A tryptophan in one of the target's loops lay in the middle of the binding site, touched by side chains from two binder helices. The target was a diphosphoinositol-polyphosphate diphosphatase from Pseudomonadota, and the binder was a 67-residue helical minibinder. All structures and outcomes here were computed predictions, and none was measured.

Target sequence: MKAQMPERNPDWAEPIYQPQNLYRIHDKLFRSSQPIEENVRMLQELGIKTVLSLRAFHSNEALLKNSGIQLIQVKIYTWNIKDKQVVAALRALKAAESHGPVLLHCQHGADRTGLISAMYRILYQNWSREQALEELRKGGYGHHSMWKNIPKYLRTVDIEKIRALVEQP

Starting binder: MSLYERMLKIALGSDSREDLIKKLQSFKKEFSNPEVSNFFDNIIESVEDIKSPEDRRKMFKEIKKLE

Co-folded model of the target and the binder:
């Protein structure tokens, strides 16, 4: 291509399968919208060992029955982001990652998933808040500006407090 | 009247969780913008999980503050 515009930051999660908003953050971590029955085989073929849902009352139990994929749920309400649930999600991701690839998701794969992905970048990949915010907003995942509390959380959260809480035995 | 004010009014005037969800789904249809769909879906998901009418009303008051 002779007149190419930069499209997407190569450090941002890699697009894998658009209908499910599925992206690869790194070899052991994927993010998406809510998986459906038709996706289970694809998740198995990608080597997904754990699905971590951030959804509050939806359960993946029926979806993942007999799939060999472990399920974890850390309930987050998009309108009410609390350090406790963020810490719980991050701890669950790191623990699960040691056993194989993890899929992190919520309903749309954009807001709660985007929040936890951003915190993962900051804590475990040494990204700045601004780098993580840019991925959240511009990465093509569908984060919507009506959730003003999410960028506000990322700008104001005490990162060292979160790091200490995540690292507690 | 803003979207946030209308949602709060719907929550305060609803007879049950099921009535609230029905009214929110109907209100969601007034918007052609797909980006608003995300906002409504998250709110409806929360309503489905919160059993106390008082806690649901508190949620909508907190959401109004996002305005």

That tryptophan was W147. The binder's third helix ran past it, from the target's H144 and M146 at one end to R55, F57 and Y77 at the other. The fourth helix rested mainly against the target's W79. The starting binder served as the first lead.

## Mutant 1: positions 35 and 59

With E to Q at position 35 and M to Q at position 59, the binder was expected to bind about as tightly, and neither mutation was kept. In helix 3, Q35 stayed against the target's H144 and added hydrogen bonding to S145. In helix 4, Q59 still met the target's W79, but binder residues S46 and E62 lost their contacts with that ring. Gains and losses may have cancelled.

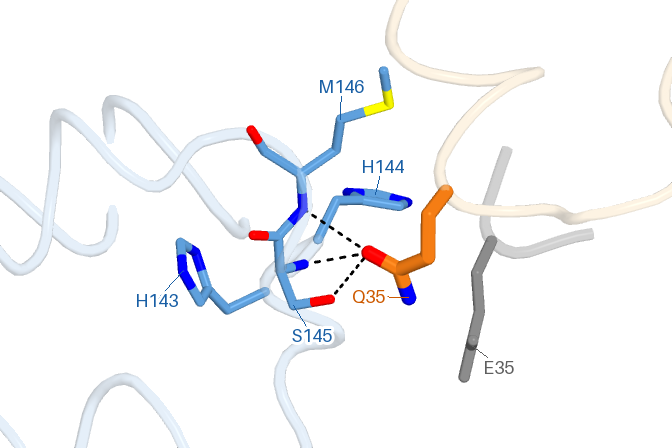
E to Q at position 35, with the old side chain gray, the new one orange, and target residues H143 to M146 blue. In every panel, a dashed line is a polar contact in that particular model; the description keeps to bonds found in a majority of the models.

## Mutant 2: position 39

F to R at position 39 was predicted to be strongly unfavorable and was dropped. F39, in helix 3, had lain against the target's M146 and W147. The mutant could not be placed reliably, plausibly because a charged side chain suited that nonpolar patch poorly.

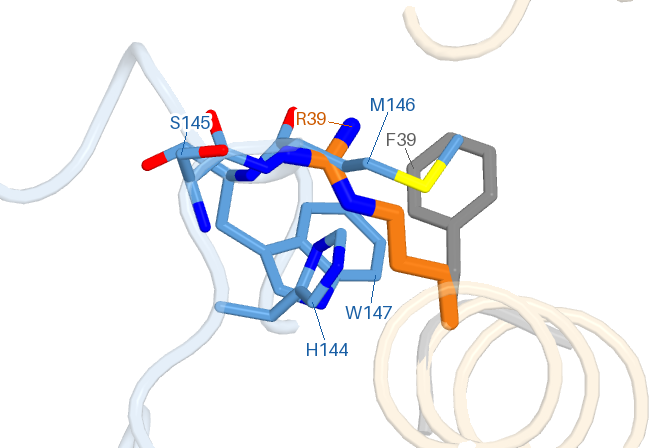
F to R at position 39, near target residues H144 to W147.

## Mutant 3: position 48

After M replaced E at position 48, the modelled interaction gained a great deal of strength, and this mutant became the current lead. Both side chains met the target's F57 from late in helix 3, but flexible, nonpolar methionine probably suited the ring better than a carboxylate. Elsewhere, binder E35 gained a hydrogen bond to the target's S145 backbone, E45 reached the target's A56, and D49 formed a salt bridge with the target's K75. Binder L3 lost touch with the target's M146.

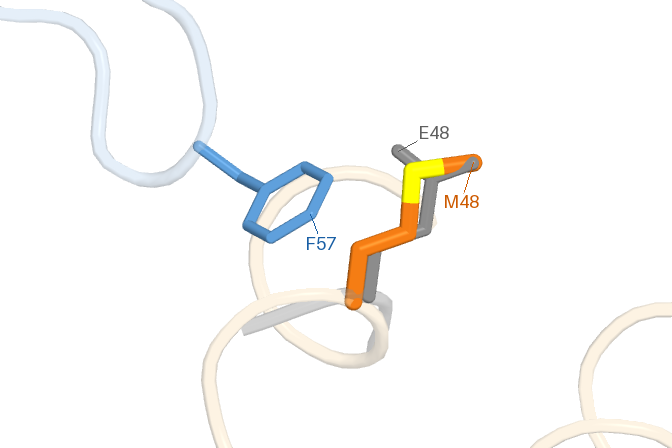
E to M at position 48, beside the target's F57.

## Mutant 4: position 35

E to L at position 35 was logged as roughly equivalent in predicted binding, so the lead stood. Leucine kept touching the target's H144 and bonded to it through the backbone, but gave up glutamate's hydrogen bonding to S145. Binder N38 and N42 also lost hydrogen bonds, to the target's H144 and R112 respectively. The S145 link appeared dispensable.

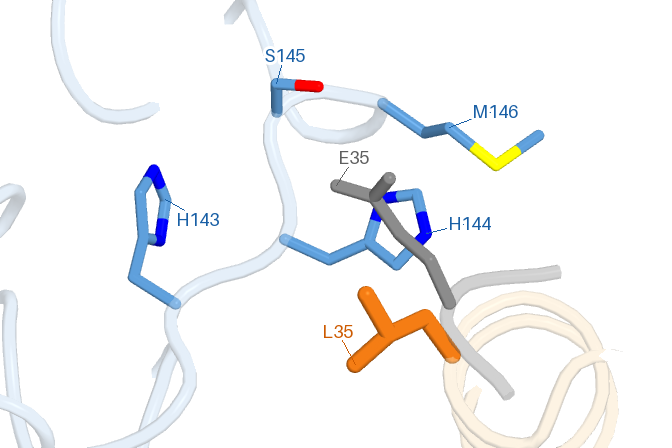
E to L at position 35, with target residues H143 to M146.

## Mutant 5: position 45

E to R at position 45 moved predicted binding sharply downward and was discarded. E45, in helix 3, had formed salt bridges with the target's R55 and R112 and a hydrogen bond to its A56 backbone. No dependable arrangement emerged for the mutant, whose positive charge was probably repelled by those arginines.

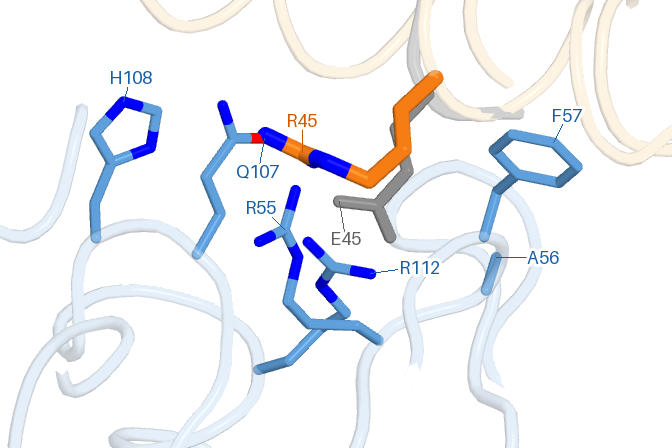
E to R at position 45, among the target's R55, A56, F57 and R112.

## Mutant 6: position 38

With N to K at position 38, the binder was expected to hold about as tightly, and the lead was unchanged. This helix 3 residue still lay against the target's H108 and H144 but no longer hydrogen-bonded to them, and binder D41 lost hold of H108. Those bonds seemed to contribute little on balance.

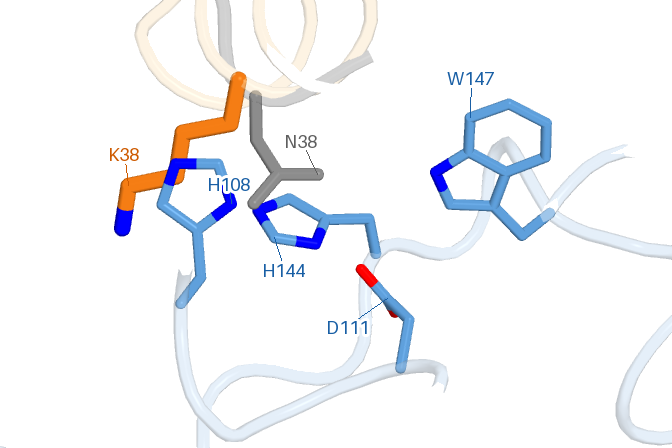
N to K at position 38, near the target's H108, D111, H144 and W147.

## Mutant 7: position 45

E to Y at position 45 was computed to be very unfavorable and was not kept. Tyrosine only grazed the target's Q107 and H108, and the salt bridges to R55 and R112 were gone. A neutral hydroxyl apparently could not stand in for the carboxylate.

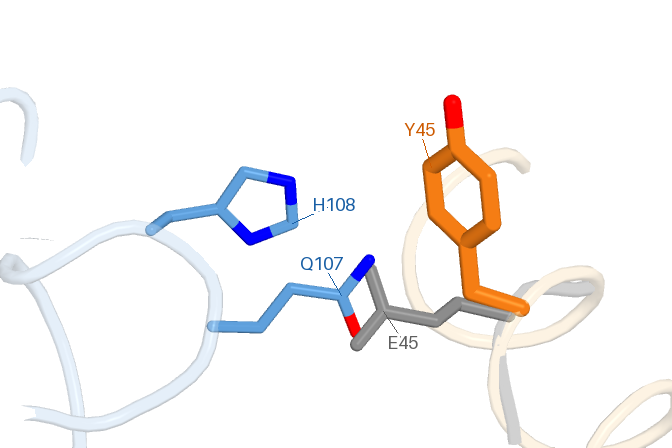
E to Y at position 45, with the target's Q107 and H108.

## Mutant 8: position 45

The mutant carrying E to L at position 45 lost much predicted strength against the current lead, which stayed. Leucine made only glancing contact with the target's Q107 in place of glutamate's links to R55, A56 and R112. Because leucine is close to glutamate in size, this pointed to missing charge and hydrogen bonding more than to crowding.

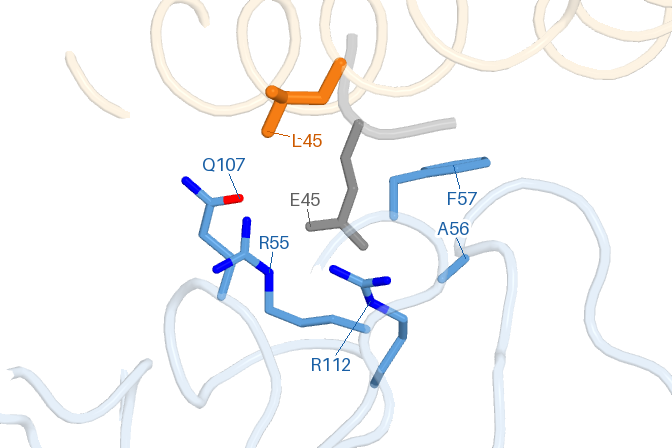
E to L at position 45, with the target's R55, F57, Q107 and R112.

## Mutant 9: position 48

M to V at position 48 came out worse than the current lead in the prediction, so methionine remained. Valine still touched the target's F57, but neighboring binder residue D49 no longer did. A short, branched side chain may have covered the ring less well, and valine is also less suited to a helix.

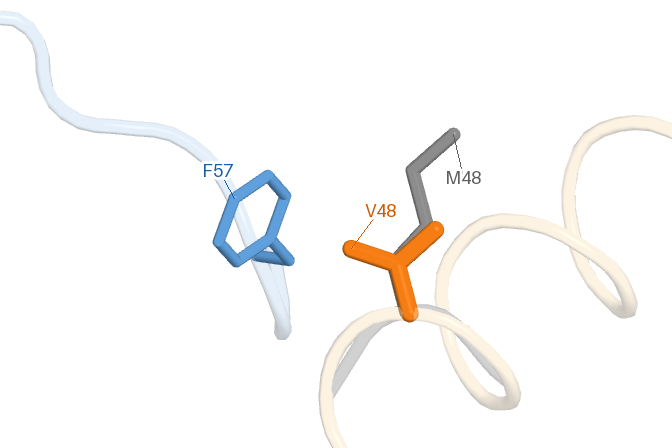
M to V at position 48, beside the target's F57.

## Mutant 10: positions 39 and 46

F to W at position 39 with S to W at position 46 sent modelled binding steeply downward, and both were dropped. In the lead, F39 covered the target's M146 and W147, while S46, also in helix 3, touched the target's Y77 and hydrogen-bonded to W79. The mutant had no trustworthy placement. Added bulk may have obstructed the helix, but neither mutation could be blamed alone.

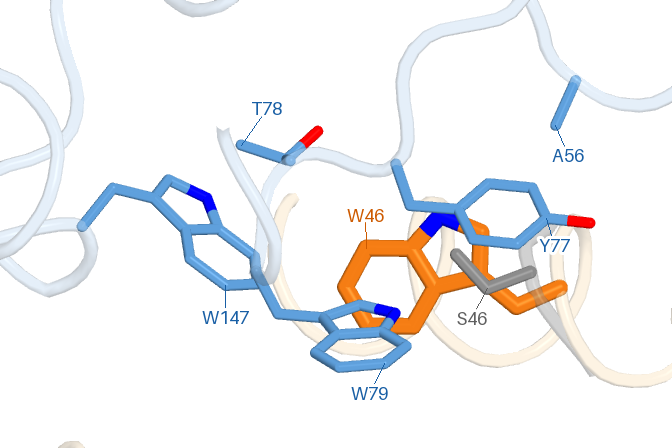
S to W at position 46, near the target's Y77, T78, W79 and W147.

## Mutant 11: positions 38 and 39

With N to R at position 38 and F to W at position 39, the binder was expected to bind less tightly, and the pair was set aside. W39 preserved the packing against the target's M146 and W147. R38 merely brushed the target's H144, where asparagine had bonded to both H108 and H144. Either change could have caused the decline.

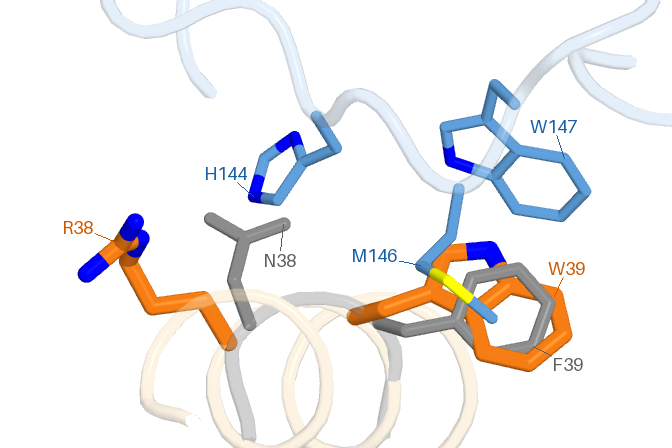
N to R at position 38 and F to W at position 39, with the target's H144, M146 and W147.

## Mutant 12: positions 35 and 62

E to N at position 35 with E to L at position 62 was predicted to be highly unfavorable, leaving the lead in place. E35 had bonded to the target's S145, and E62, in helix 4, had rested on the target's W79. The mutant's pose was too uncertain for contacts to explain the loss. Earlier tolerance at position 35 cast some suspicion on position 62, which was never changed alone.

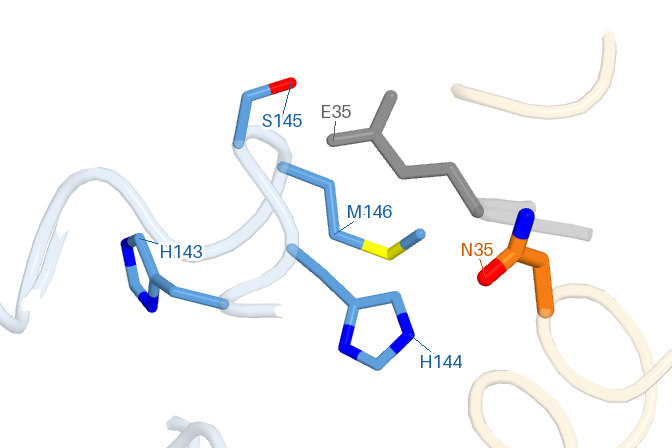
E to N at position 35, alongside target residues H143 to M146.

## Mutant 13: position 45

With E to F at position 45, the modelled interaction weakened greatly, and glutamate was retained. Phenylalanine lay against the target's Q107 instead of pairing with R55 and R112. Binder D41 and N42 also lost their hydrogen bonds to the target's H108 and T78 respectively. Nonpolar contact again seemed a poor substitute for charge pairing.

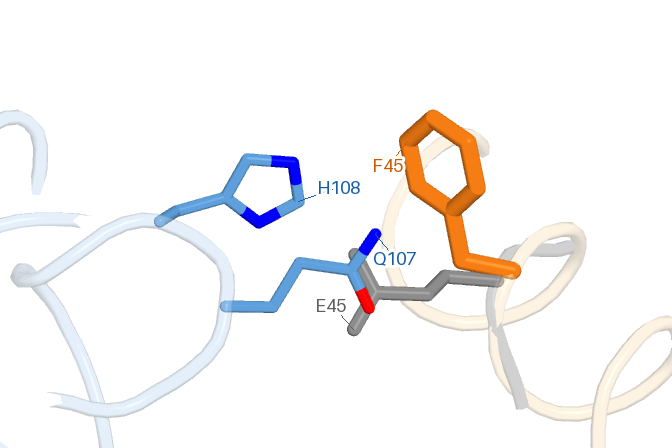
E to F at position 45, near the target's Q107 and H108.

## Mutant 14: position 38

N to E at position 38 was logged as better in predicted binding, making this mutant the current lead. Glutamate stayed against the target's H108 and H144 without asparagine's hydrogen bonds, and binder N42 lost its bond to the target's R112. These contacts did not explain the gain, although an acid might have suited the histidines if they carried some positive charge.

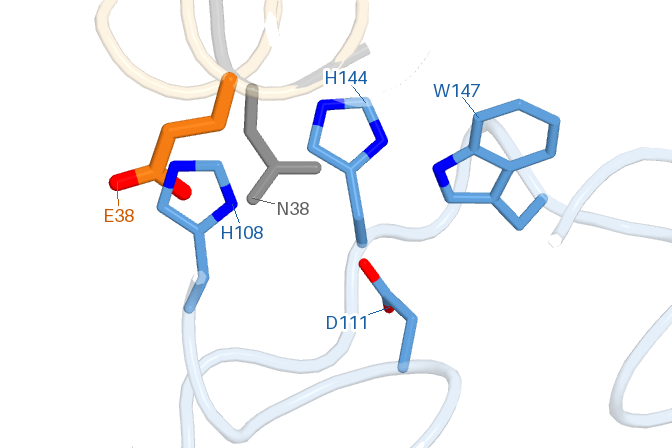
N to E at position 38, among the target's H108, D111, H144 and W147.

## Mutant 15: position 39

After F to I at position 39, computed binding fell far below the current lead, and phenylalanine stayed. Isoleucine touched the target's H144 and M146 but no longer W147. Binder E35 and L66 lost hydrogen bonds to the target's S145 and K148 respectively. New packing elsewhere, including binder Y4 against M146, apparently could not replace the contact between aromatic rings.

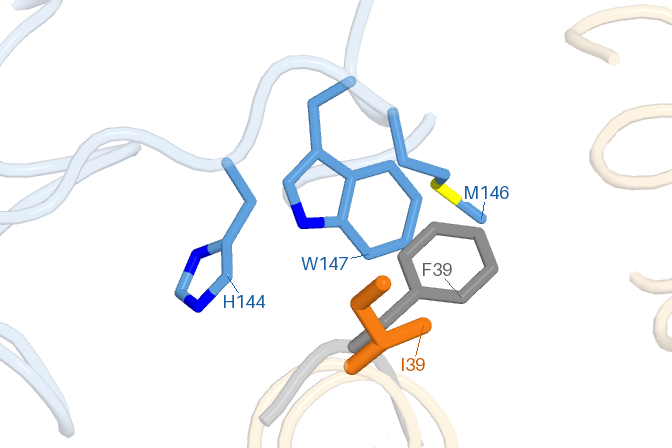
F to I at position 39, with the target's H144, M146 and W147.

## Mutant 16: position 4

With Y to L at position 4, the binder was expected to bind less tightly, so tyrosine was kept. Y4, in helix 1, had only skimmed the target's M146, and leucine made no consistent target contact. So faint a contact hardly explained the result, and an effect on the binder's own fold was possible.

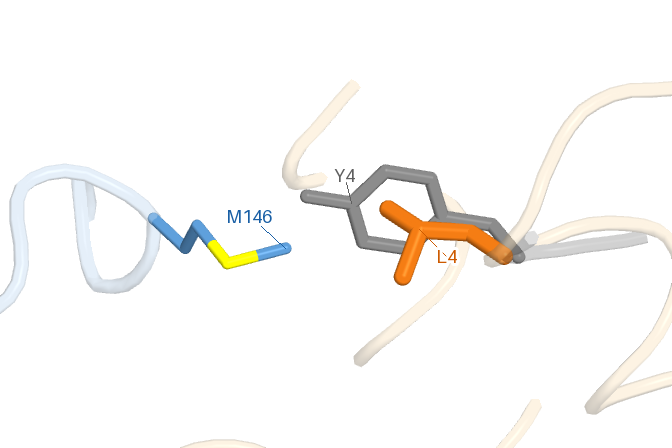
Y to L at position 4, with the target's M146.

## Mutant 17: positions 26 and 42

S to E at position 26 with N to D at position 42 was predicted to be favorable, and both entered the current lead. Position 26, in helix 2, had no lasting target contact before or after. In helix 3, D42 kept asparagine's hydrogen bond to the target's T78 and its packing against T78 and W147. It added a salt bridge to the target's R112, despite the like charge of D111 nearby. That bridge was the likelier source of the gain, though the mutations were not tested separately.

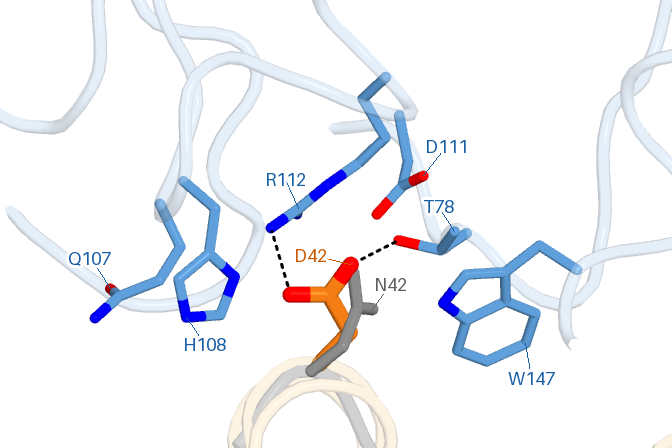
N to D at position 42, among the target's T78, D111, R112 and W147.

## The resulting design

Mutant 17 was the best design overall, with a confidently modelled interface and far better predicted binding than the start. It carried S to E at position 26, N to E at position 38, N to D at position 42 and E to M at position 48.

Final binder: MSLYERMLKIALGSDSREDLIKKLQEFKKEFSNPEVSEFFDDIIESVMDIKSPEDRRKMFKEIKKLE

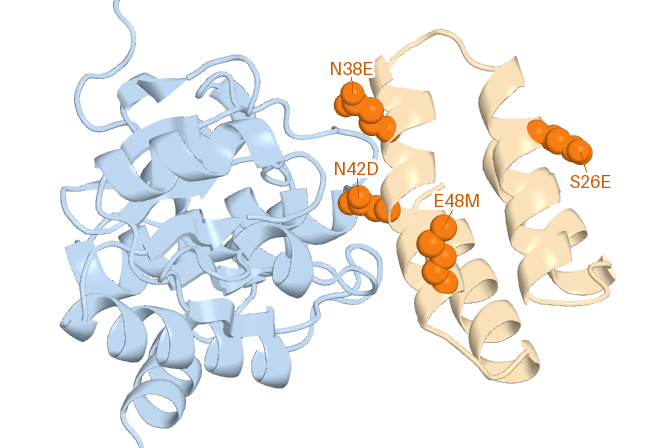
The final complex, with the target pale blue, the binder pale orange, and side chains that differ from the start as orange spheres.

## What the predictions favored

The predictions favored a third helix that offered acids to the target's basic residues and nonpolar side chains to its aromatic rings. The clearest needs were glutamate at binder position 45, facing the target's R55 and R112, and phenylalanine at 39, against its M146 and W147. At 48, methionine suited the target's F57 better than glutamate or valine. Glutamate was preferred at 38, beside the target's histidines, and aspartate probably helped at 42. Helix 4 completed the interface around the target's W79, while binder position 35 tolerated glutamine or leucine.

The changes to avoid were positive or neutral replacements at 45, arginine or isoleucine at 39, and leucine at 4. The predictions also disfavored tryptophan at 39 combined with either tryptophan at 46 or arginine at 38, and asparagine at 35 combined with leucine at 62, although these were judged only as pairs.